# Designing a minibinder against a Coxiella burnetii gamma carbonic anhydrase family protein

The starting design was a 64-residue minibinder that laid its fourth strand along a strand of the target, a gamma carbonic anhydrase family protein from Coxiella burnetii. Every structure and effect described here was predicted, with no binding measurements involved.

Target sequence: MLCLRLKWANWFGRKFGINFGLQTIEQFQMLYAFEDREPKLLGDNYFIADSADVIGSVIIHNNVSILPHAVIRADNDVIEIGEGSNVQDGALLHTDPGIPMRVGKGVTIAHRAMLHGCTIGDHSSLP

Starting binder: MRKLRIRVKTKSGDILMDKVSSDEEKVIEEAFEVVLATDENLIISFEFDDGSPLRALMLVRKKQ

Co-folded model of the target and the binder:
């Protein structure tokens, strides 16, 4: 998967930058589906770092930031990230079957935090 | 030789392209031509027929 991710990003940059132009494209962002679980972005205002991995049934509300090297892997249940929340560098969010994760609005998930199958109320900061 | 399936969809789910090909570079180029021909934000899905449960999704945001 890493080789595929790097291949697509580099290939797209060369083709659009050299031969086709990029006048109509503002941004492209790589995400990953796992089986029938696909990420869903509920708005157009977001930031997802190139080095972050967003995998599976992740619901990302508007104004969410996912910073470098964060891993959000919803391959067993849903991970929902509420509006205005940020997932800081190197944080790891994961679920088990039957145990969804719900992150409320305006939440800060601090650098290298490791969260597993939990609910986090609005305007919280962890850790 | 493995085959690549590429789907190009609007954010609302309208399918603009759904093609399977062993000629990966050609089908990727065809997908980008569809991207350039539309004014809407798009989702491009990439899937190989190698049994992997993972699919790559590229979100394309158009300039206004």
């Amino acid at each position: 998967m890493l080789c595929l991710r790097l291949k697509w990003a580099n290939w797209f940059g060369r083709k659009f930058g050299i031969n086709f132009g990029l006048q109509t494209i503002e941004q492209f962002q790589m995400l990953y589906a796992f089986e029938d679980r696909e990420p869903k972005l509920l708005g157009d205002n977001y930031f997802i770092a190139d080095s972050a991995d967003v995998i599976g049934s992740v619901i990302i509300h508007n104004n969410v930031s996912i910073l470098p090297h964060a891993v959000i892997r919803a391959d067993n249940d849903v991970i929902e990230i509420g509006e205005g929340s940020n997932v800081q560098d190197g944080a790891l969010l994961h679920t088990d079957p039957g145990i969804p994760m719900r992150v409320g609005k305006g939440v800060t998930i601090a650098h290298r935090a490791m969260l597993h199958g939990c609910t986090i109320g609005d305007h919280s900061s962890l850790p | 030789m493995r085959k690549l399936r590429i789907r190009v969809k609007t954010k609302s789910g309208d399918i603009l392209m759904d093609k399977v090909s062993s000629d990966e570079e050609k089908v990727i180029e065809e997908a980008f031509e569809v991207v350039l021909a539309t004014d809407e934000n798009l989702i491009i899905s990439f899937e190989f027929d190698d049994g992997s449960p993972l699919r790559a999704l590229m979100l394309v945001r158009k300039k206004q």

Binder residues 53 to 63 formed a ladder of backbone hydrogen bonds with the target between Thr24 and Glu35. Alongside, the binder's Ile28, Phe32, Phe46 and Phe48 covered a helical target face bearing Trp8, Trp11, Phe12 and Phe16. Each round changed the parent sequence, meaning the best binder so far, and only improvements were carried forward. Residues below are the binder's unless assigned to the target.

Round 1. With leucine in place of Lys11, lysines in place of Ala56 and Leu59, and arginine in place of Lys63, the design was predicted to bind more weakly. Leu11 gave up a salt bridge to target Asp44, and Lys59 kept its backbone bond but no longer packed against target Leu31 and Leu41. Those losses may have outweighed Lys56's added contact with target Met30.

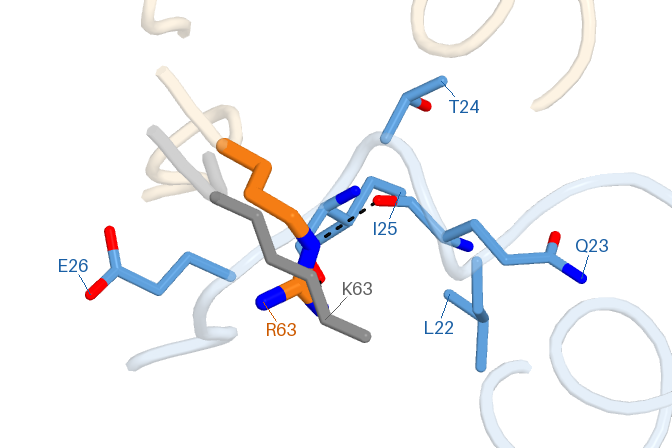
Arginine in place of Lys63 near target Gln23 to Glu26, with the old side chain gray, the new one orange and target residues blue. Here and below, any dashes link polar atoms that lie close in one sampled model; the text follows the consensus of the predictions, so the two can differ.

Round 2. Arginine in place of Lys11, valine in place of Leu54, histidine in place of Leu59 and lysine in place of Arg61 were expected to enhance affinity. Arg11 and Lys61 preserved the salt bridges to target Asp44 and Glu26, His59 still covered both target leucines, and Val54 met target Leu4 and Tyr32. Lys9 also gained a salt bridge to target Glu38. No single change could be credited, and all four entered the parent sequence.

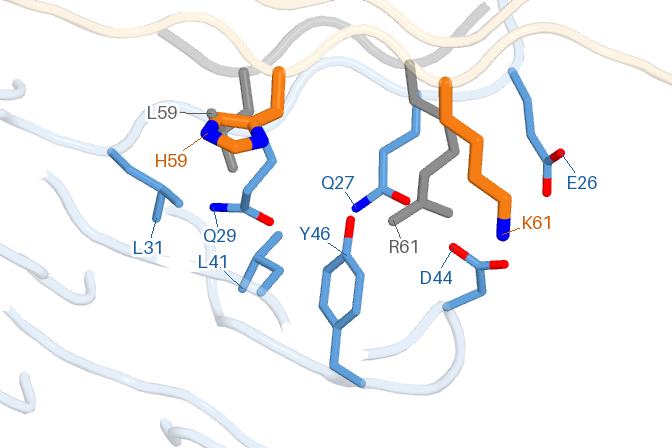
Lysine in place of Arg61 and histidine in place of Leu59, with target Glu26, Gln27, Leu31 and Leu41.

Round 3. Valine in place of Pro53 and asparagine in place of Lys62 made binding far less likely, by the model. No reliable complex emerged. Pro53 had rested on target Phe34 and bonded to the backbone of target Glu35, so its rigid ring may have shaped the entry into the strand. Lys62 had touched target Thr24.

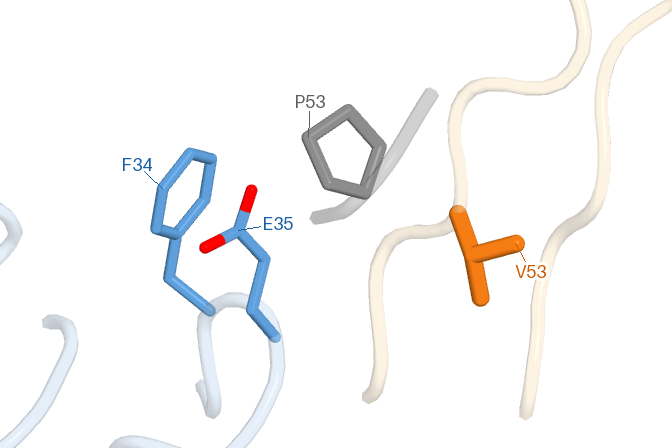
Valine in place of Pro53, beside target Phe34 and Glu35.

Round 4. Arginine in place of Glu25, lysine in place of Phe32, tyrosine in place of Phe46 and arginine in place of Lys63 gave a much poorer predicted binder. The model could not place it with confidence. Glu25 had paired with target Lys15, which arginine would probably repel, and both phenylalanines had lain against target aromatic rings, an unwelcoming setting for a charge or hydroxyl.

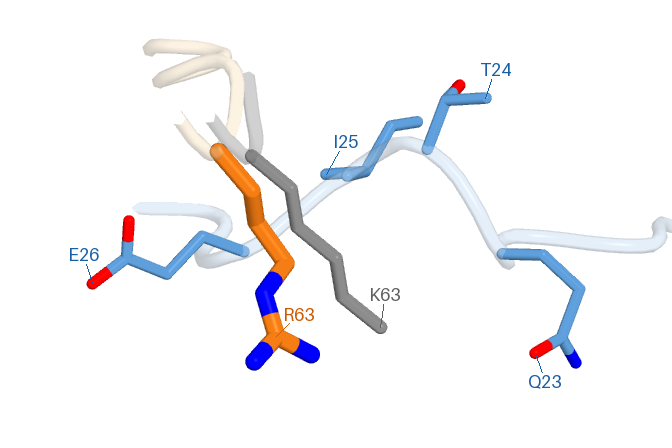
Arginine in place of Lys63, overlaid on the parent pose by target Gln23 to Glu26.

Round 5. Tryptophan in place of Arg2 and glutamine in place of His59 were expected to reduce affinity. Trp2 reached target Arg5, and Gln59 retained histidine's partners. However, the binder shifted and Phe46 left target Trp8, which may have cost more than the new contacts supplied.

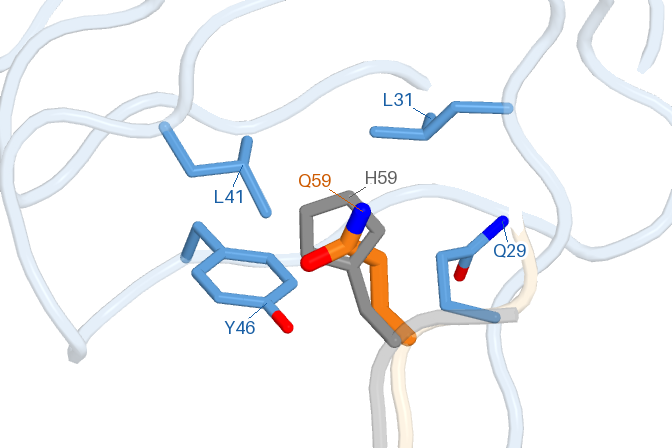
Glutamine in place of His59, with target Gln29, Leu31, Leu41 and Tyr46.

Round 6. Given lysine in place of Ala56 and proline in place of His59, the design was predicted to bind far more weakly. Its position became uncertain. Proline lacks an amide hydrogen and probably disrupted the backbone pairing with target Gln29, while lysine brought a long, charged chain to where alanine had fitted against target Trp8 and Tyr32.

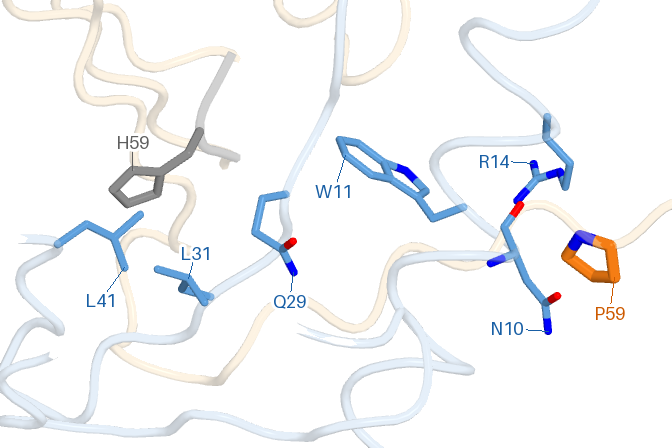
Proline in place of His59, overlaid on the parent pose near target Gln29, Leu31 and Leu41.

Round 7. Glutamine in place of Ala56 and arginine in place of Lys63 left the design much less likely to bind, by the model. No dependable arrangement was found. Glutamine may have been too long for alanine's niche, and Lys63 had gripped target Gln23 to Glu26. Arg63 had now appeared in three weaker designs, though never alone.

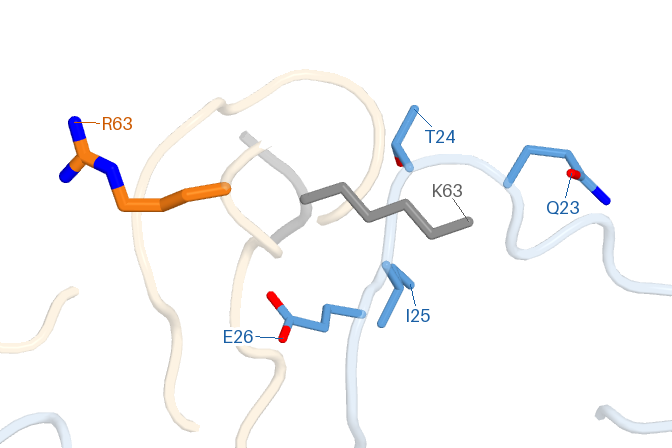
Arginine in place of Lys63, superimposed on the parent pose beside target Gln23 to Glu26.

Round 8. Leucine in place of Phe32, valine in place of Pro53, isoleucine in place of Leu57 and lysine in place of Met58 were expected to reduce affinity sharply. The complex could not be confidently modelled. Met58 had nestled among target Phe12, Phe28 and Met30, where burying a charge would plausibly be costly. The aromatic contact with target Phe16 and the proline against target Phe34 were also removed.

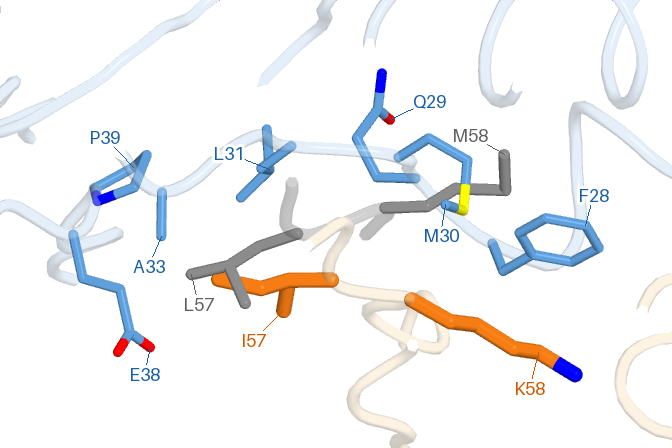
Isoleucine in place of Leu57 and lysine in place of Met58, near target Phe28 to Leu31.

Round 9. Methionine in place of Ile28 and leucine in place of His59 produced a poorer predicted binder. Met28 added target Phe12 to its contacts, while Leu59 traded target Leu31 for Tyr46. The salt bridges from Lys9 and Lys61 disappeared, and a new one between Asp50 and target Lys7 apparently did not compensate.

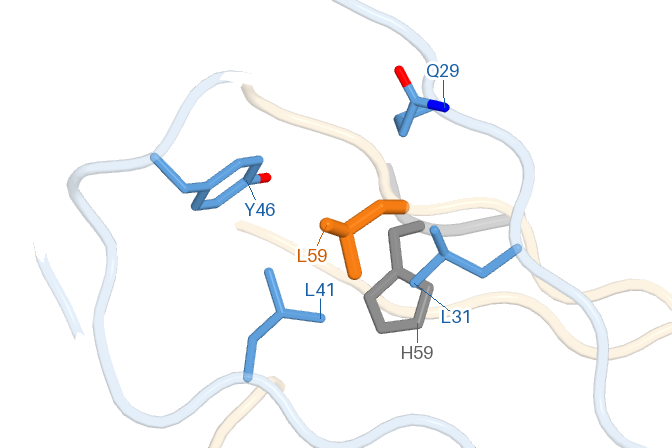
Leucine in place of His59, with target Gln29, Leu31, Leu41 and Tyr46.

Round 10. With leucine in place of both Arg11 and Val54, binding was predicted to be weaker. Leu11 packed against target Leu41 and Tyr46 but surrendered the salt bridge to target Asp44, suggesting again that charge mattered here. Leu54 moved from target Leu4 and Tyr32 to target Arg5 and Leu6.

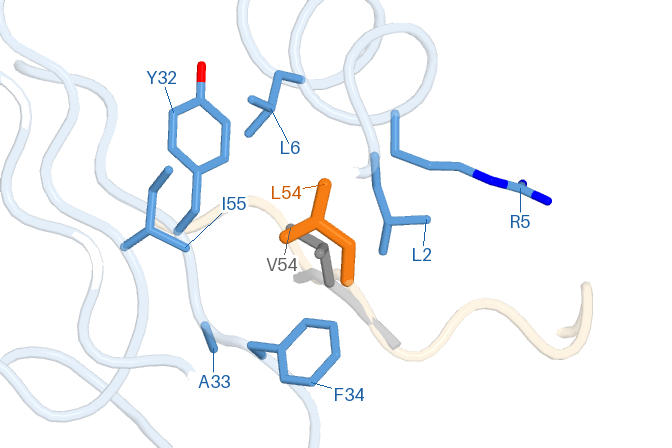
Leucine in place of Val54, near target Arg5, Leu6 and Tyr32.

Round 11. Methionine in place of Ile28 and isoleucine in place of Val60 made the design more likely to bind, by the model. Flexible Met28 lay against target Trp11 and Phe12, Ile60 stayed on target Ile25, and Lys62 gained a hydrogen bond to target Thr24. Both changes joined the parent sequence. In hindsight, Leu59 looked the likelier liability in round 9.

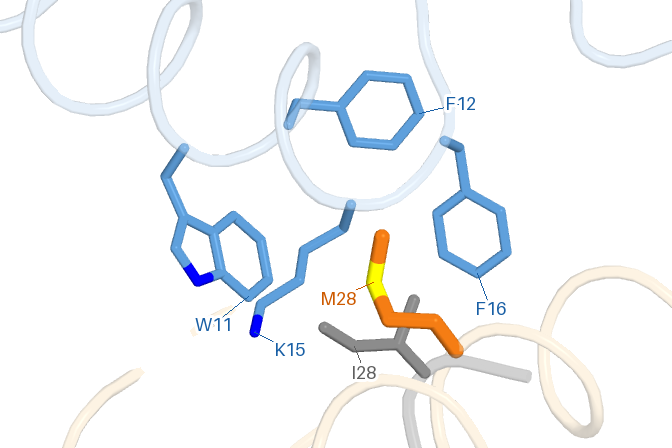
Methionine in place of Ile28, beside target Trp11, Phe12, Lys15 and Phe16.

Round 12. Methionine in place of Leu4, alanine in place of Arg11, glycine in place of Pro53 and arginine in place of Lys61 yielded a far poorer predicted binder. Ala11 lost the pairing with target Asp44, and Gly53 kept its backbone bond but had no side chain to cover target Phe34. These losses probably outweighed Arg61's extra hydrogen bond to target Gln27. Met4 exchanged target Trp11 for Trp8.

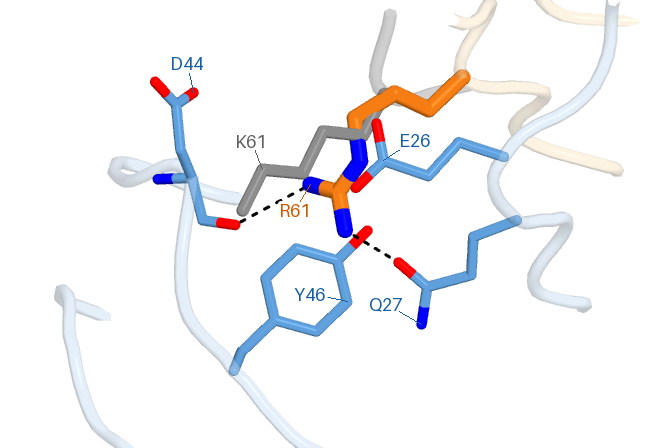
Arginine in place of Lys61, with target Glu26, Gln27, Asp44 and Tyr46.

Round 13. Proline in place of Leu4, tyrosine in place of Arg11, aspartate in place of Glu29 and phenylalanine in place of Met58 were expected to reduce affinity greatly. No convincing complex remained. Proline could have distorted the first strand, tyrosine could not form the salt bridge, and a rigid ring may have crowded methionine's pocket.

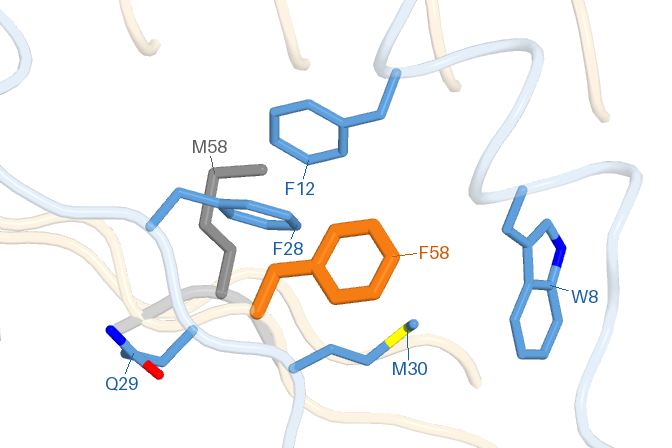
Phenylalanine in place of Met58, among target Trp8, Phe12, Phe28 and Met30.

Round 14. With asparagine in place of Ser52, leucine in place of Val54, asparagine in place of Ala56 and threonine in place of Leu57, the design was predicted to bind more tightly. Asn56 hydrogen-bonded to target Trp8 and the backbone of target Arg5, so a short amide may have suited this site better than the longer glutamine or lysine. Thr57 added a bond to the backbone of target Leu31, Leu54 stayed on target Tyr32, and Asn52 made no lasting contact. All four passed into the parent sequence, their separate contributions unresolved.

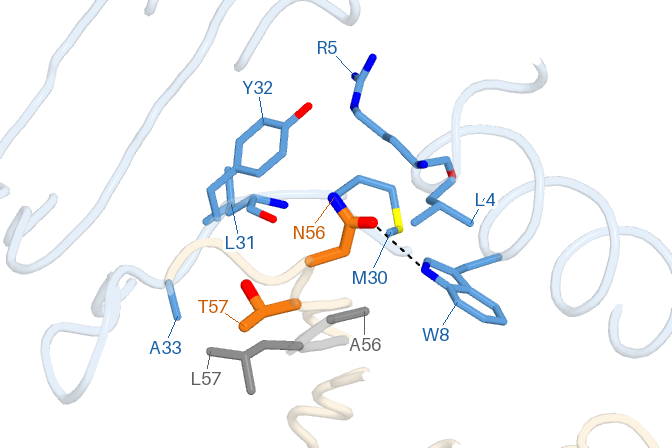
Threonine in place of Leu57 and asparagine in place of Ala56, with target Arg5, Trp8, Leu31 and Tyr32.

Round 15. Alanine in place of Arg2, lysine in place of Glu24, glutamine in place of Phe32 and methionine in place of Ile43 made binding much less likely, by the model. Lys24 lost the salt bridge to target Lys7, and Gln32 left target Lys15, Phe16 and Asn19 for Phe20. Ala31 and Ile44 also came off target Phe12. This loosening seemingly outweighed removing Arg2's charge near target Lys7 and packing Met43 against target Glu38.

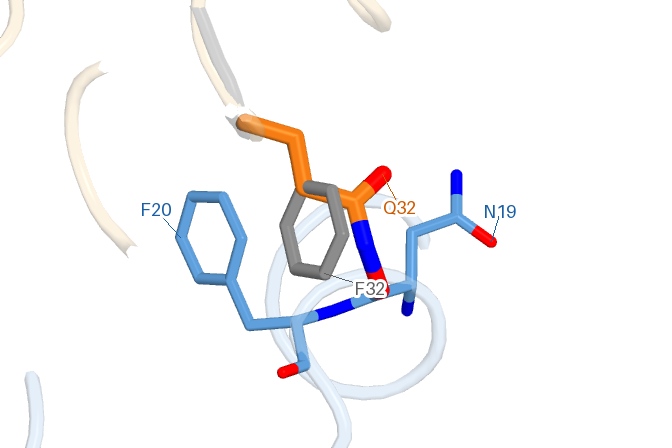
Glutamine in place of Phe32 near target Asn19 and Phe20, with the old binder overlaid on the new pose.

Round 16. With histidine in place of Glu24, leucine in place of Ala31, and tyrosines in place of Phe46 and Ile60, predicted binding was far weaker. The model settled on no trustworthy placement. Histidine removed the negative charge facing target Lys7, and the three larger side chains may have crowded target Trp8, Phe12 and Ile25.

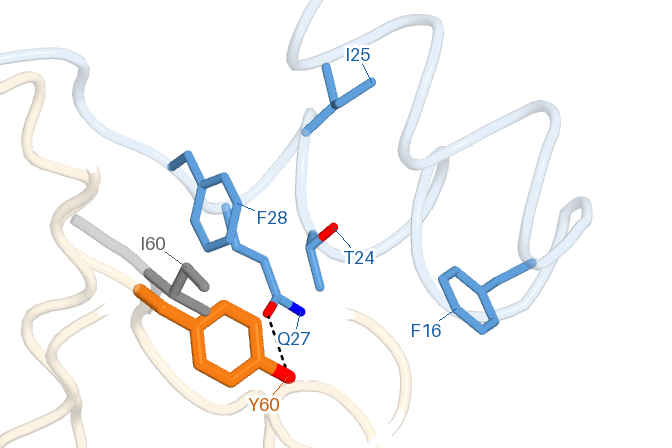
Tyrosine in place of Ile60, near target Phe16, Ile25 and Phe28.

Round 17. Arginine in place of Lys9 and valine in place of Lys61 resulted in a much poorer predicted binder. Arg9 maintained the salt bridge to target Glu38. Val61 preserved the strand pairing but lost both the salt bridge to target Glu26 and the hydrogen bond to the backbone of target Asp44, making it the likelier cause.

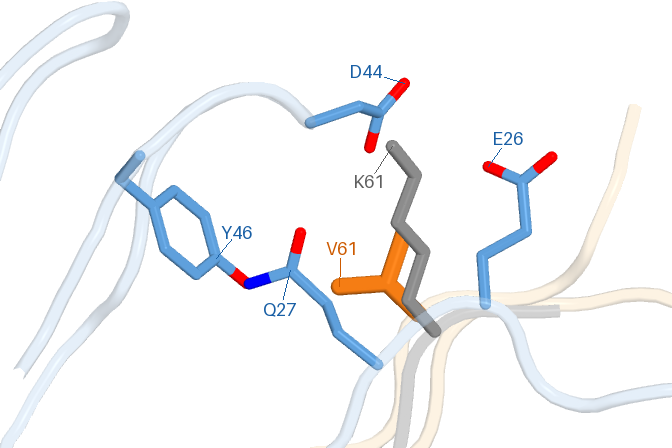
Valine in place of Lys61, with target Glu26, Gln27, Asp44 and Tyr46.

The best design came from round 14 and also carried the changes of rounds 2 and 11. It was predicted to bind far more tightly than the start, through a confidently modelled interface.

Final binder: MRKLRIRVKTRSGDILMDKVSSDEEKVMEEAFEVVLATDENLIISFEFDDGNPLRNTMHIKKKQ

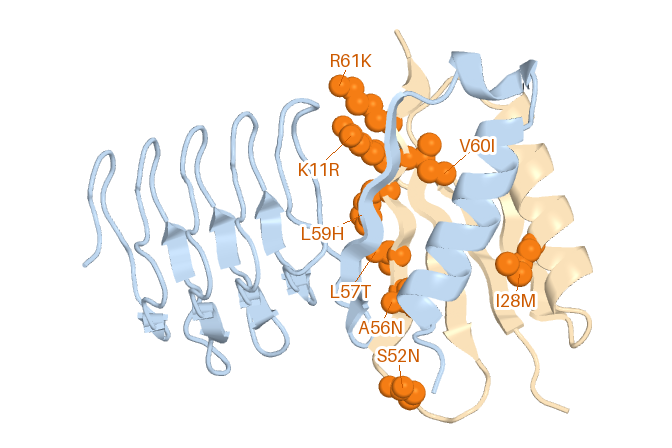
The whole final complex, with the target pale blue, the binder pale orange and side chains that differ from the start as orange spheres.

For this target, the predictions favored an unbroken backbone pairing along binder residues 53 to 63, with Pro53 against target Phe34, short polar side chains at 56 and 57, methionine at 58, histidine at 59 and a compact hydrophobic residue at 60. They favored covering the target's aromatic helix with Met28, Phe32, Phe46 and Phe48. Positive charges at 9, 11 and 61 suited target Glu38, Asp44 and Glu26, and a negative charge at 24 suited target Lys7. Although these changes always came in combination, the predictions argued against removing those charges, putting proline within a strand, replacing Lys63 with arginine, or forcing charged or oversized side chains into the hydrophobic core of the interface.